# Reading an antibody interface on an archaeal STAS domain

A lone tyrosine supplies the only aromatic ring in this site, a patch of helices and loops where leucines mingle with charged side chains. The target is a STAS domain-containing protein from Archaea, possibly just one domain of it.

Target sequence: MYKLEFLGDNNFYLKVIGNFPPTVAETFKDEFLKKTEDLDSFSVIVDLSNADLVRLSSIDIILDLLKENNKKLTKSAYIIIHNPPLSEELKYVIEEAKSPKRKIVKSLKEAKKWIGIKDVIIHREDSE

Starting antibody Fv: VH: QVQLQQSGPGLVKPSGTLSLTCAVSGASISLGYLWSWVRQSPGRGLEWIGGILNLGLKVYSPSLKSRVTMSVDQPKNQFSLHLTSVTAADTAVYYCARFGDDSGYWGQGTLVTVSS VL: DIQLTQSPSSLSVSVGDRVTITCRASQAIYNFLAWYQQKPGKAPKLLLYAASNLQSGVPSRFSGSGSGTDFTLTISSLQPEDFATYYCQHQSLRRFFGGGTKVEIK

Predicted structure:
Amino acid sequence: MYKLEFLGDNNFYLKVIGNFPPTVAETFKDEFLKKTEDLDSFSVIVDLSNADLVRLSSIDIILDLLKENNKKLTKSAYIIIHNPPLSEELKYVIEEAKSPKRKIVKSLKEAKKWIGIKDVIIHREDSE
Amino acid sequence: QVQLQQSGPGLVKPSGTLSLTCAVSGASISLGYLWSWVRQSPGRGLEWIGGILNLGLKVYSPSLKSRVTMSVDQPKNQFSLHLTSVTAADTAVYYCARFGDDSGYWGQGTLVTVSS
Amino acid sequence: DIQLTQSPSSLSVSVGDRVTITCRASQAIYNFLAWYQQKPGKAPKLLLYAASNLQSGVPSRFSGSGSGTDFTLTISSLQPEDFATYYCQHQSLRRFFGGGTKVEIK
């Protein structure tokens, strides 16, 4: 499951809950591409604090999305708390995208700093 | 039916390069699968060497990373393993495999002996 | 890196016995675990994926359980064709294997 929130000023918040199966990953990819198709650039916080490990087929879909978005991305931050296996998988995924704009962080505060939106309230961060 | 057919020399000299190719039939080398190599020393367990996802994301076993190269030849529907600077410790049966979320297909295995 | 520890490393059993093999992950891996069977001179064969899902064509006497760090493979009534070595595998980008469990005739 995922929740996507527009934060204004071309900033987005994505929360992933659970295992993020391929059908959900495709739905997210299609929604995000549609919402960003008319934007020249955007930033995103990806909150993985309630995410499980991700299936191989979902990782493949995410890689395609990261490659398609690389030109428009200003910065992204990936929040991972207490999940070393997920953190190691994500490092491989981010390395394939070869983007210095993408960072793994340990808190929402760090994520906001990285993308430059210090005082923005995110309404979906406590969703389950 | 997906089938993986291995080819390559079964004898390699010490300090040389072990090179194997896996030809895939019954399906295209495709997204959503990890196209992998696994080895098994005589009388010992399985050791995952590495794999390729999304036709380009390469992941390697940490212990072998410095000596391993993998590639995909998409027009030929093949993927390959190269292991450099081999020693007798690299003598093993080498398997190619396709790992998915709910599947695992293996080649027939190739015994590669490292010997003078 | 995740390490998988299988136990026992071997066991001697008779046809008809209930066999239980365990696999322990060094960190929580949810249900991302597969079980393989390997007979001498053959490539491994997938038995179970996602800890408990039987692969097509695998007899129902095979079952799997566990999530997190502790996983089991159970053979409810061992048959002659089940004498083999069994491996667990982490179902991640890096497909590390357990050390194997050899099931032998007593």

Every structure and outcome here is computed, and none has been checked by experiment. Binder residues are marked VH or VL, unmarked residues belong to the target, and numbering runs sequentially along each chain. Each mutant is compared with the current lead, initially the starting Fv.

## 1. VL 32

Is complex formation favoured or disfavoured by changing VL phenylalanine 32 to leucine? Disfavoured, the prediction says.

The CDR-L1 ring lies across Leu53, Val54 and Arg55, whereas leucine reaches only Leu53. VH Asn54 also loses touch with Leu63. A broad, flat side chain probably covers this loop better, so phenylalanine stays.

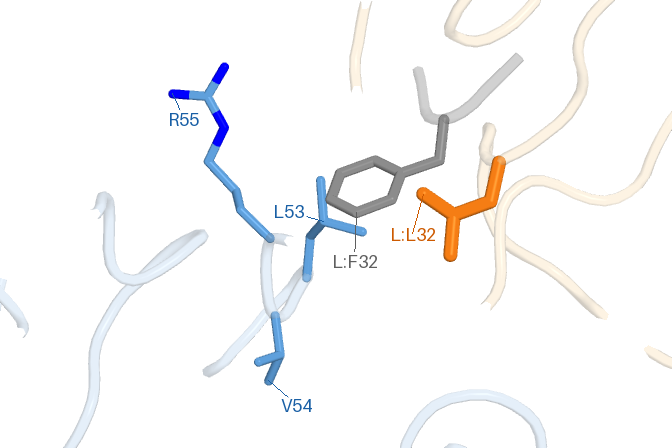
VL phenylalanine 32 to leucine beside Leu53, Val54 and Arg55, with the old side chain grey, the new one orange and target residues blue. The close-ups each come from a single predicted structure, whose polar contacts are dashed; the text follows the consensus of the predictions, so the two can differ.

## 2. VH 101, VL 32 and VL 94

Is it worth changing VH aspartate 101 to threonine, VL phenylalanine 32 to glycine and VL arginine 94 to lysine? Probably not; binding is predicted to fall sharply.

In the current lead, VH Asp101 of CDR-H3 hydrogen-bonds to Ser57 and the backbone of Leu56 and Ser57, while VL Arg94 pairs with Glu88. Threonine lacks the charge and glycine removes a ring, but the mutant cannot be placed reliably, leaving the cause open.

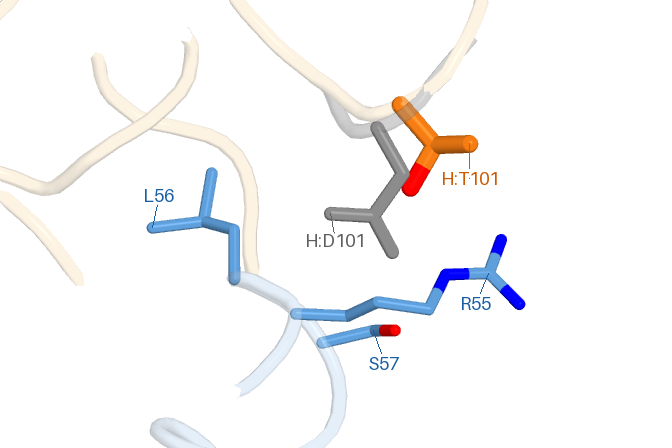
VH aspartate 101 to threonine near Arg55, Leu56 and Ser57, overlaid on the earlier design's pose.

## 3. VH 31, 54, 56 and VL 32

Does the Fv bind better with VH leucine 31 to lysine, VH asparagine 54 to histidine, VH glycine 56 to lysine and VL phenylalanine 32 to glutamine? No, it is predicted to bind worse.

VH Asn54 in CDR-H2 hydrogen-bonds to Asp60, Asp64 and Lys67, a network that bulkier histidine may not fit. The VL ring goes too. With the mutant's pose uncertain, no single substitution can be blamed.

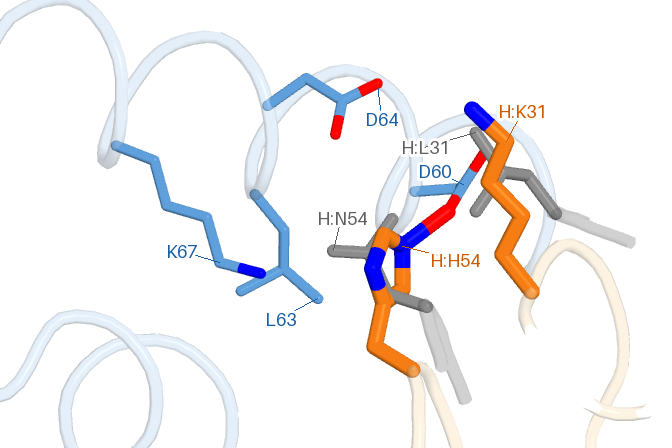
VH asparagine 54 to histidine and VH leucine 31 to lysine near Asp60, Leu63, Asp64 and Lys67.

## 4. VH 31, 56 and VL 92

Assume we change VH leucine 31 to lysine, VH glycine 56 to arginine and VL serine 92 to phenylalanine. Is binding predicted to drop? No, it is predicted to rise greatly.

VH Leu31 rests against acidic Asp60; lysine instead forms a salt bridge with Asp64. VH Arg56 reaches Glu96 and the Leu63 backbone, though it sits near the like charge of Lys67. In CDR-L3, serine only grazes Glu89, while phenylalanine meets Leu53, Val54, Ile59, Leu86 and Glu89. Charge pairing and hydrophobic burial plausibly share the credit. This mutant becomes the current lead.

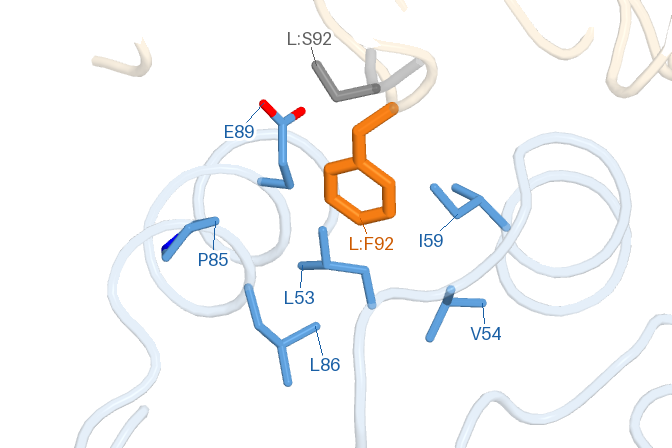
VL serine 92 to phenylalanine among Leu53, Val54, Ile59, Pro85, Leu86 and Glu89.

## 5. VH 55

True or false: VH leucine 55 to phenylalanine weakens binding. False; the model makes it stronger.

Neither side chain keeps a steady contact with the target, so direct contacts do not explain the gain. Nearby VH Leu53 gains packing against Asp60, perhaps through a shift in CDR-H2. The substitution is carried forward.

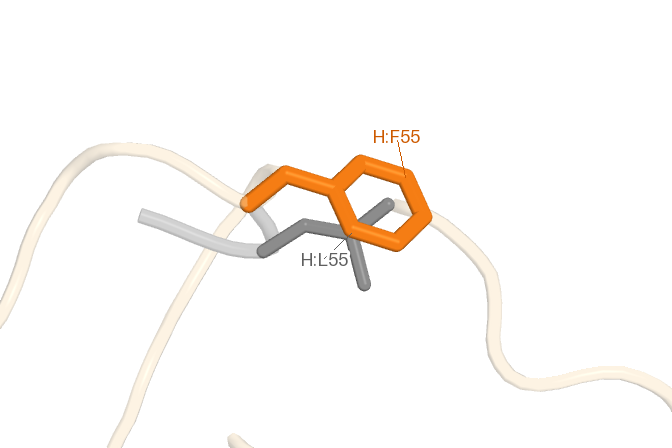
VH leucine 55 to phenylalanine, with no target residue close enough to draw.

## 6. VH 58, 104 and VL 91

With VH lysine 58 to threonine, VH glycine 104 to alanine and VL glutamine 91 to leucine, would the complex be more or less stable? Less stable, as modelled.

None of the original residues makes much contact. VH Thr58 adds a backbone hydrogen bond to Tyr92, but VL Phe92 loses Ile59 and Leu86, and VL Gln27 loses Pro84. That lost packing may outweigh the new bond. The current lead stands.

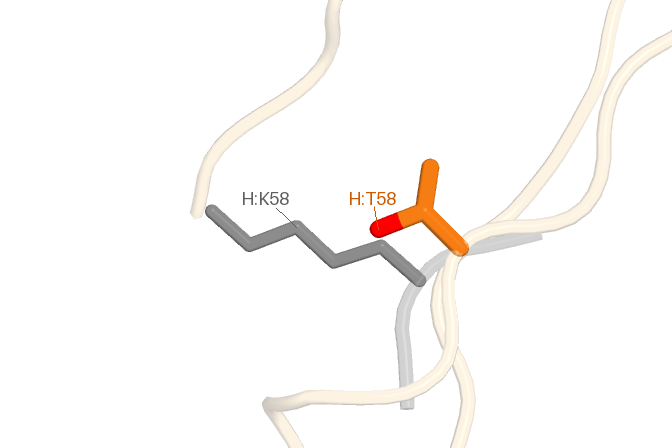
VH lysine 58 to threonine, with no target residue within drawing range.

## 7. VH 33, 56, 101 and VL 93

Take VH tyrosine 33 to asparagine, VH arginine 56 to lysine, VH aspartate 101 to leucine and VL leucine 93 to alanine: is complex formation favoured? It is strongly disfavoured in the prediction.

VH Tyr33 and VL Leu93 only brush the target, and VH Arg56 leans on Lys67. Leucine cannot make the side-chain hydrogen bonds of VH Asp101, a reasonable suspect, although no dependable pose emerges to confirm it.

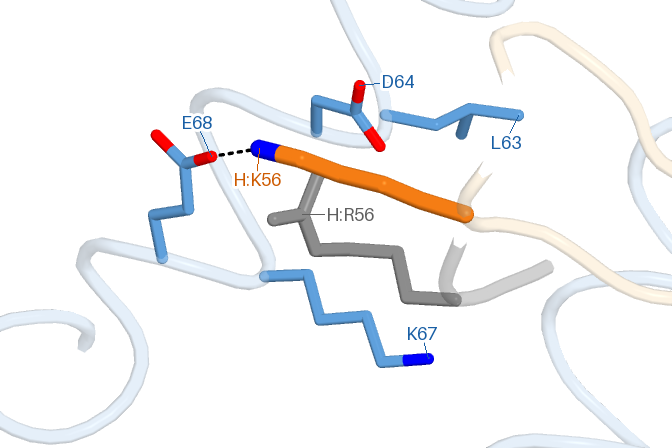
VH arginine 56 to lysine near Leu63, Asp64, Lys67 and Glu68.

## 8. VH 31, 60 and VL 30

Would it pay to change VH lysine 31 to valine, VH tyrosine 60 to phenylalanine and VL tyrosine 30 to leucine? Probably not; a large loss of binding is expected.

Valine gives up the Asp64 salt bridge and settles against Asp60. VH Phe60 loses the backbone hydrogen bond to Tyr92. VL Tyr30 covers Asp52 and Leu53, whereas leucine merely skims Asp52 and Asn83. A new salt bridge between VH Asp101 and Arg55 apparently cannot compensate.

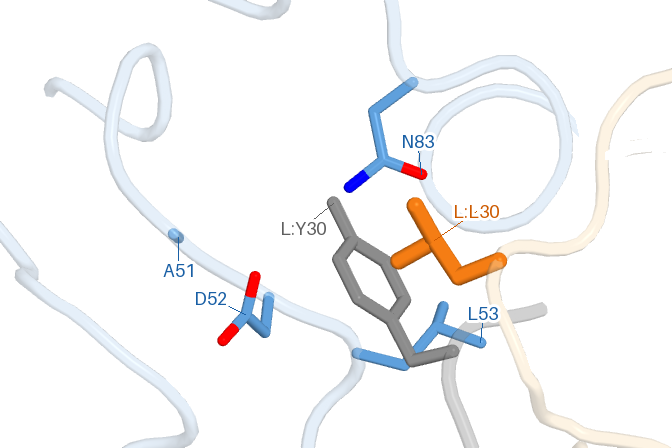
VL tyrosine 30 to leucine beside Ala51, Asp52, Leu53 and Asn83.

## 9. VH 33, 34, 57 and VL 32

Does binding improve with VH tyrosine 33 to arginine, VH leucine 34 to lysine, VH leucine 57 to glutamine and VL phenylalanine 32 to leucine? No, predicted binding is far worse.

VH Leu34 touches Leu56, and VH Leu57 lies against Leu63 and Val93. Polar replacements should suit these oily partners poorly, and the VL substitution already fares badly alone. The new contacts cannot be modelled with confidence.

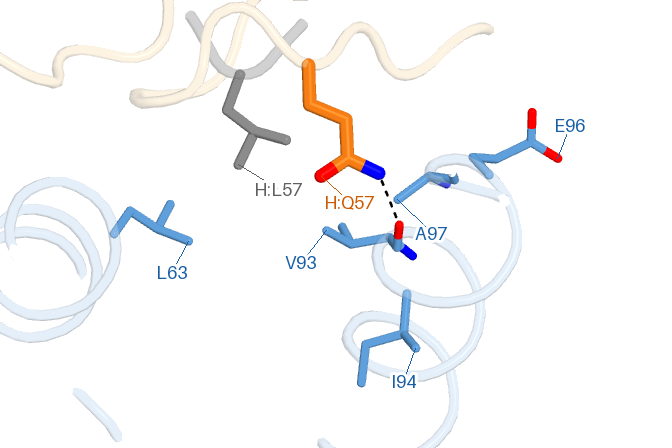
VH leucine 57 to glutamine near Leu63, Val93 and Glu96.

## 10. VH 104 and VL 30, 31, 91

Suppose we introduce VH glycine 104 to alanine, VL tyrosine 30 to phenylalanine, VL asparagine 31 to aspartate and VL glutamine 91 to leucine. Is binding predicted to drop? No, it is predicted to rise.

VL Phe30 keeps Asp52 and Leu53 and adds Asn83, suggesting that the ring matters more than the hydroxyl. The other three make no lasting contact, and two also appear in the sixth mutant, so credit cannot be assigned. All four enter the current lead.

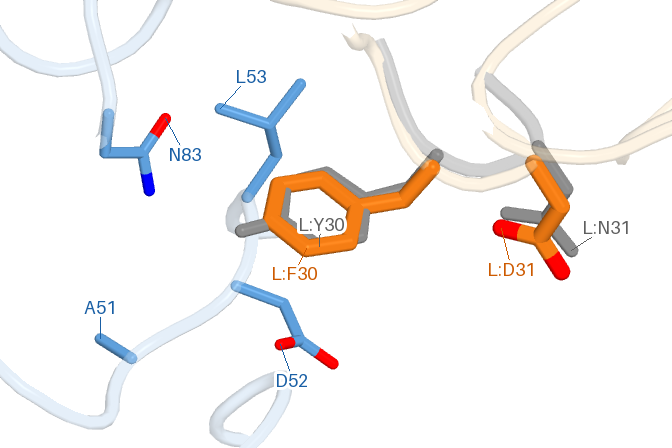
VL tyrosine 30 to phenylalanine and VL asparagine 31 to aspartate near Asp52, Leu53 and Asn83.

## 11. VH 34, 101 and VL 32

True or false: VH leucine 34 to phenylalanine, VH aspartate 101 to glutamate and VL phenylalanine 32 to tryptophan together weaken binding. True; it is computed to be much weaker.

Each substitution keeps its chemical class but adds size, around the stretch from Leu53 to Ser57. Crowding is plausible, though it remains a guess without a trustworthy pose.

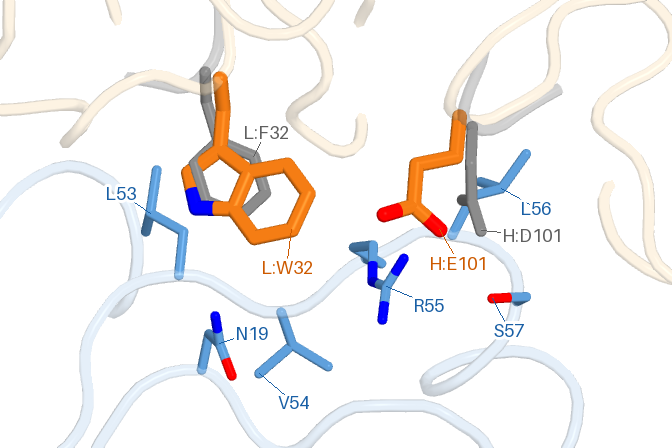
VL phenylalanine 32 to tryptophan and VH aspartate 101 to glutamate along Leu53 to Ser57, overlaid on the earlier design's pose.

## 12. VH 32, 60 and 100

Would VH glycine 32 to proline, VH tyrosine 60 to valine and VH glycine 100 to isoleucine make the complex more or less stable? Much less stable, by prediction.

VH Gly32 makes a backbone hydrogen bond to Asp60; proline, with no amide hydrogen, only rests there. VH Val60 retains the backbone bond to Tyr92, and VH Ile100 gains packing against Leu56 and Ser57. However, VH Lys31 loses its Asp64 salt bridge, so CDR-H1's lost polar contacts may dominate.

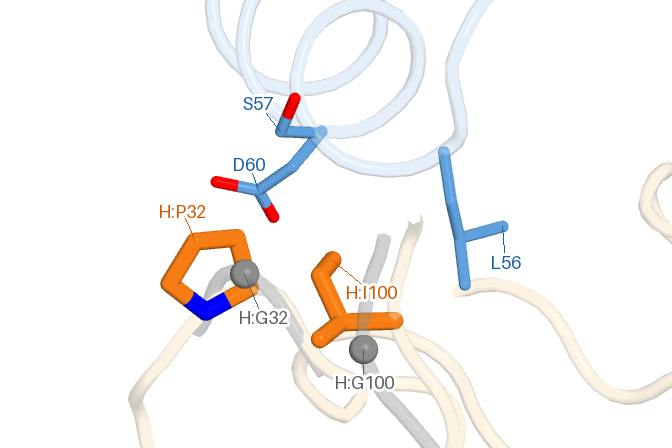
VH glycine 32 to proline and VH glycine 100 to isoleucine near Leu56, Ser57 and Asp60.

## 13. VH 31, 53, 54 and 60

Is complex formation favoured by four VH substitutions: lysine 31 to phenylalanine, leucine 53 to phenylalanine, asparagine 54 to arginine and tyrosine 60 to tryptophan? It is predicted to be heavily disfavoured.

VH Arg54 forms salt bridges with Asp60 and Asp64, but VH Phe31 forfeits the lysine's bridge. VH Phe53 keeps Leu56 and Ile59 while losing Asp60 and Leu63, and VH Trp60 leaves Tyr92. Good charge pairing seemingly cannot rescue a poorer fit.

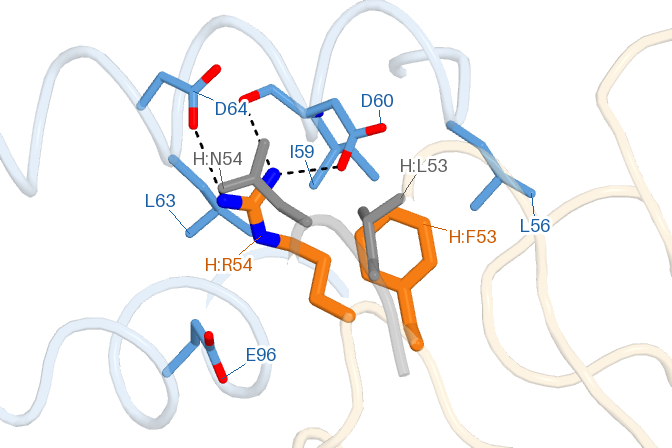
VH leucine 53 to phenylalanine and VH asparagine 54 to arginine near Leu56, Ile59, Asp60, Leu63 and Asp64.

## 14. VH 32, VL 32 and VL 92

Is it worth trying VH glycine 32 to threonine, VL phenylalanine 32 to glycine and VL phenylalanine 92 to methionine? Probably not; predicted binding falls steeply.

Threonine still hydrogen-bonds to Asp60, but VL Gly32 scarcely reaches Leu53. VL Met92 keeps Leu53 and Glu89 while losing Val54, Ile59, Pro85 and Leu86. Stripping both rings probably leaves this hydrophobic patch poorly covered.

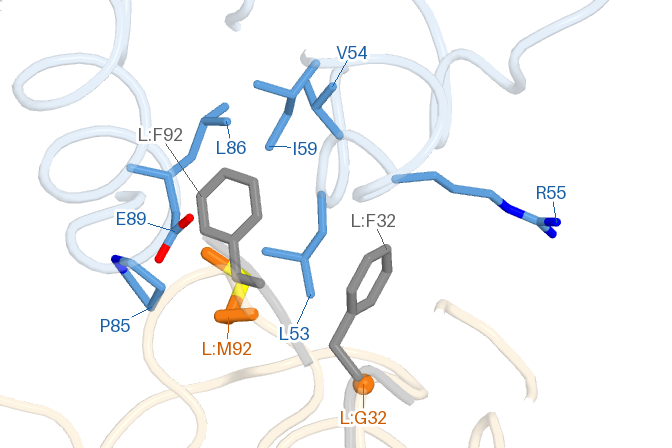
VL phenylalanine 92 to methionine and VL phenylalanine 32 to glycine near Leu53, Val54, Ile59 and Leu86.

## What this target asks of a binder

The tenth mutant is the best overall, with a confidently modelled interface and predicted binding far above the start. It carries VH Lys31, Phe55, Arg56 and Ala104, and VL Phe30, Asp31, Leu91 and Phe92.

Final sequence: VH: QVQLQQSGPGLVKPSGTLSLTCAVSGASISKGYLWSWVRQSPGRGLEWIGGILNFRLKVYSPSLKSRVTMSVDQPKNQFSLHLTSVTAADTAVYYCARFGDDSAYWGQGTLVTVSS VL: DIQLTQSPSSLSVSVGDRVTITCRASQAIFDFLAWYQQKPGKAPKLLLYAASNLQSGVPSRFSGSGSGTDFTLTISSLQPEDFATYYCQHLFLRRFFGGGTKVEIK

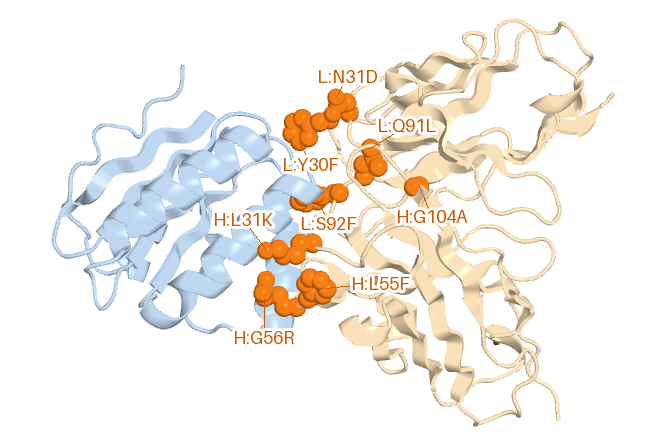
The final complex, with the target pale blue, the binder pale orange and side chains changed from the start as orange spheres.

The predictions favour aromatic rings at VL 30, 32 and 92, covering the loop around Leu53 and the adjoining Ile59 and Leu86. They favour VH Lys31 and Arg56 near Asp64, with VH Gly32 and Asn54 hydrogen-bonding to Asp60. VH Asp101 stays at Leu56 and Ser57, and VL Arg94 pairs with Glu89. Leucines at VH 34, 53 and 57 match the hydrophobic helix faces, while VH Phe55 helps without a steady contact of its own.

The predictions argue against shrinking the VL rings, removing the charge at VH 31, replacing VH Asp101, or putting polar or bulkier groups in place of those leucines. Only the leucine at VL 32 and the phenylalanine at VH 55 are tested alone; the other preferences are inferred from combinations.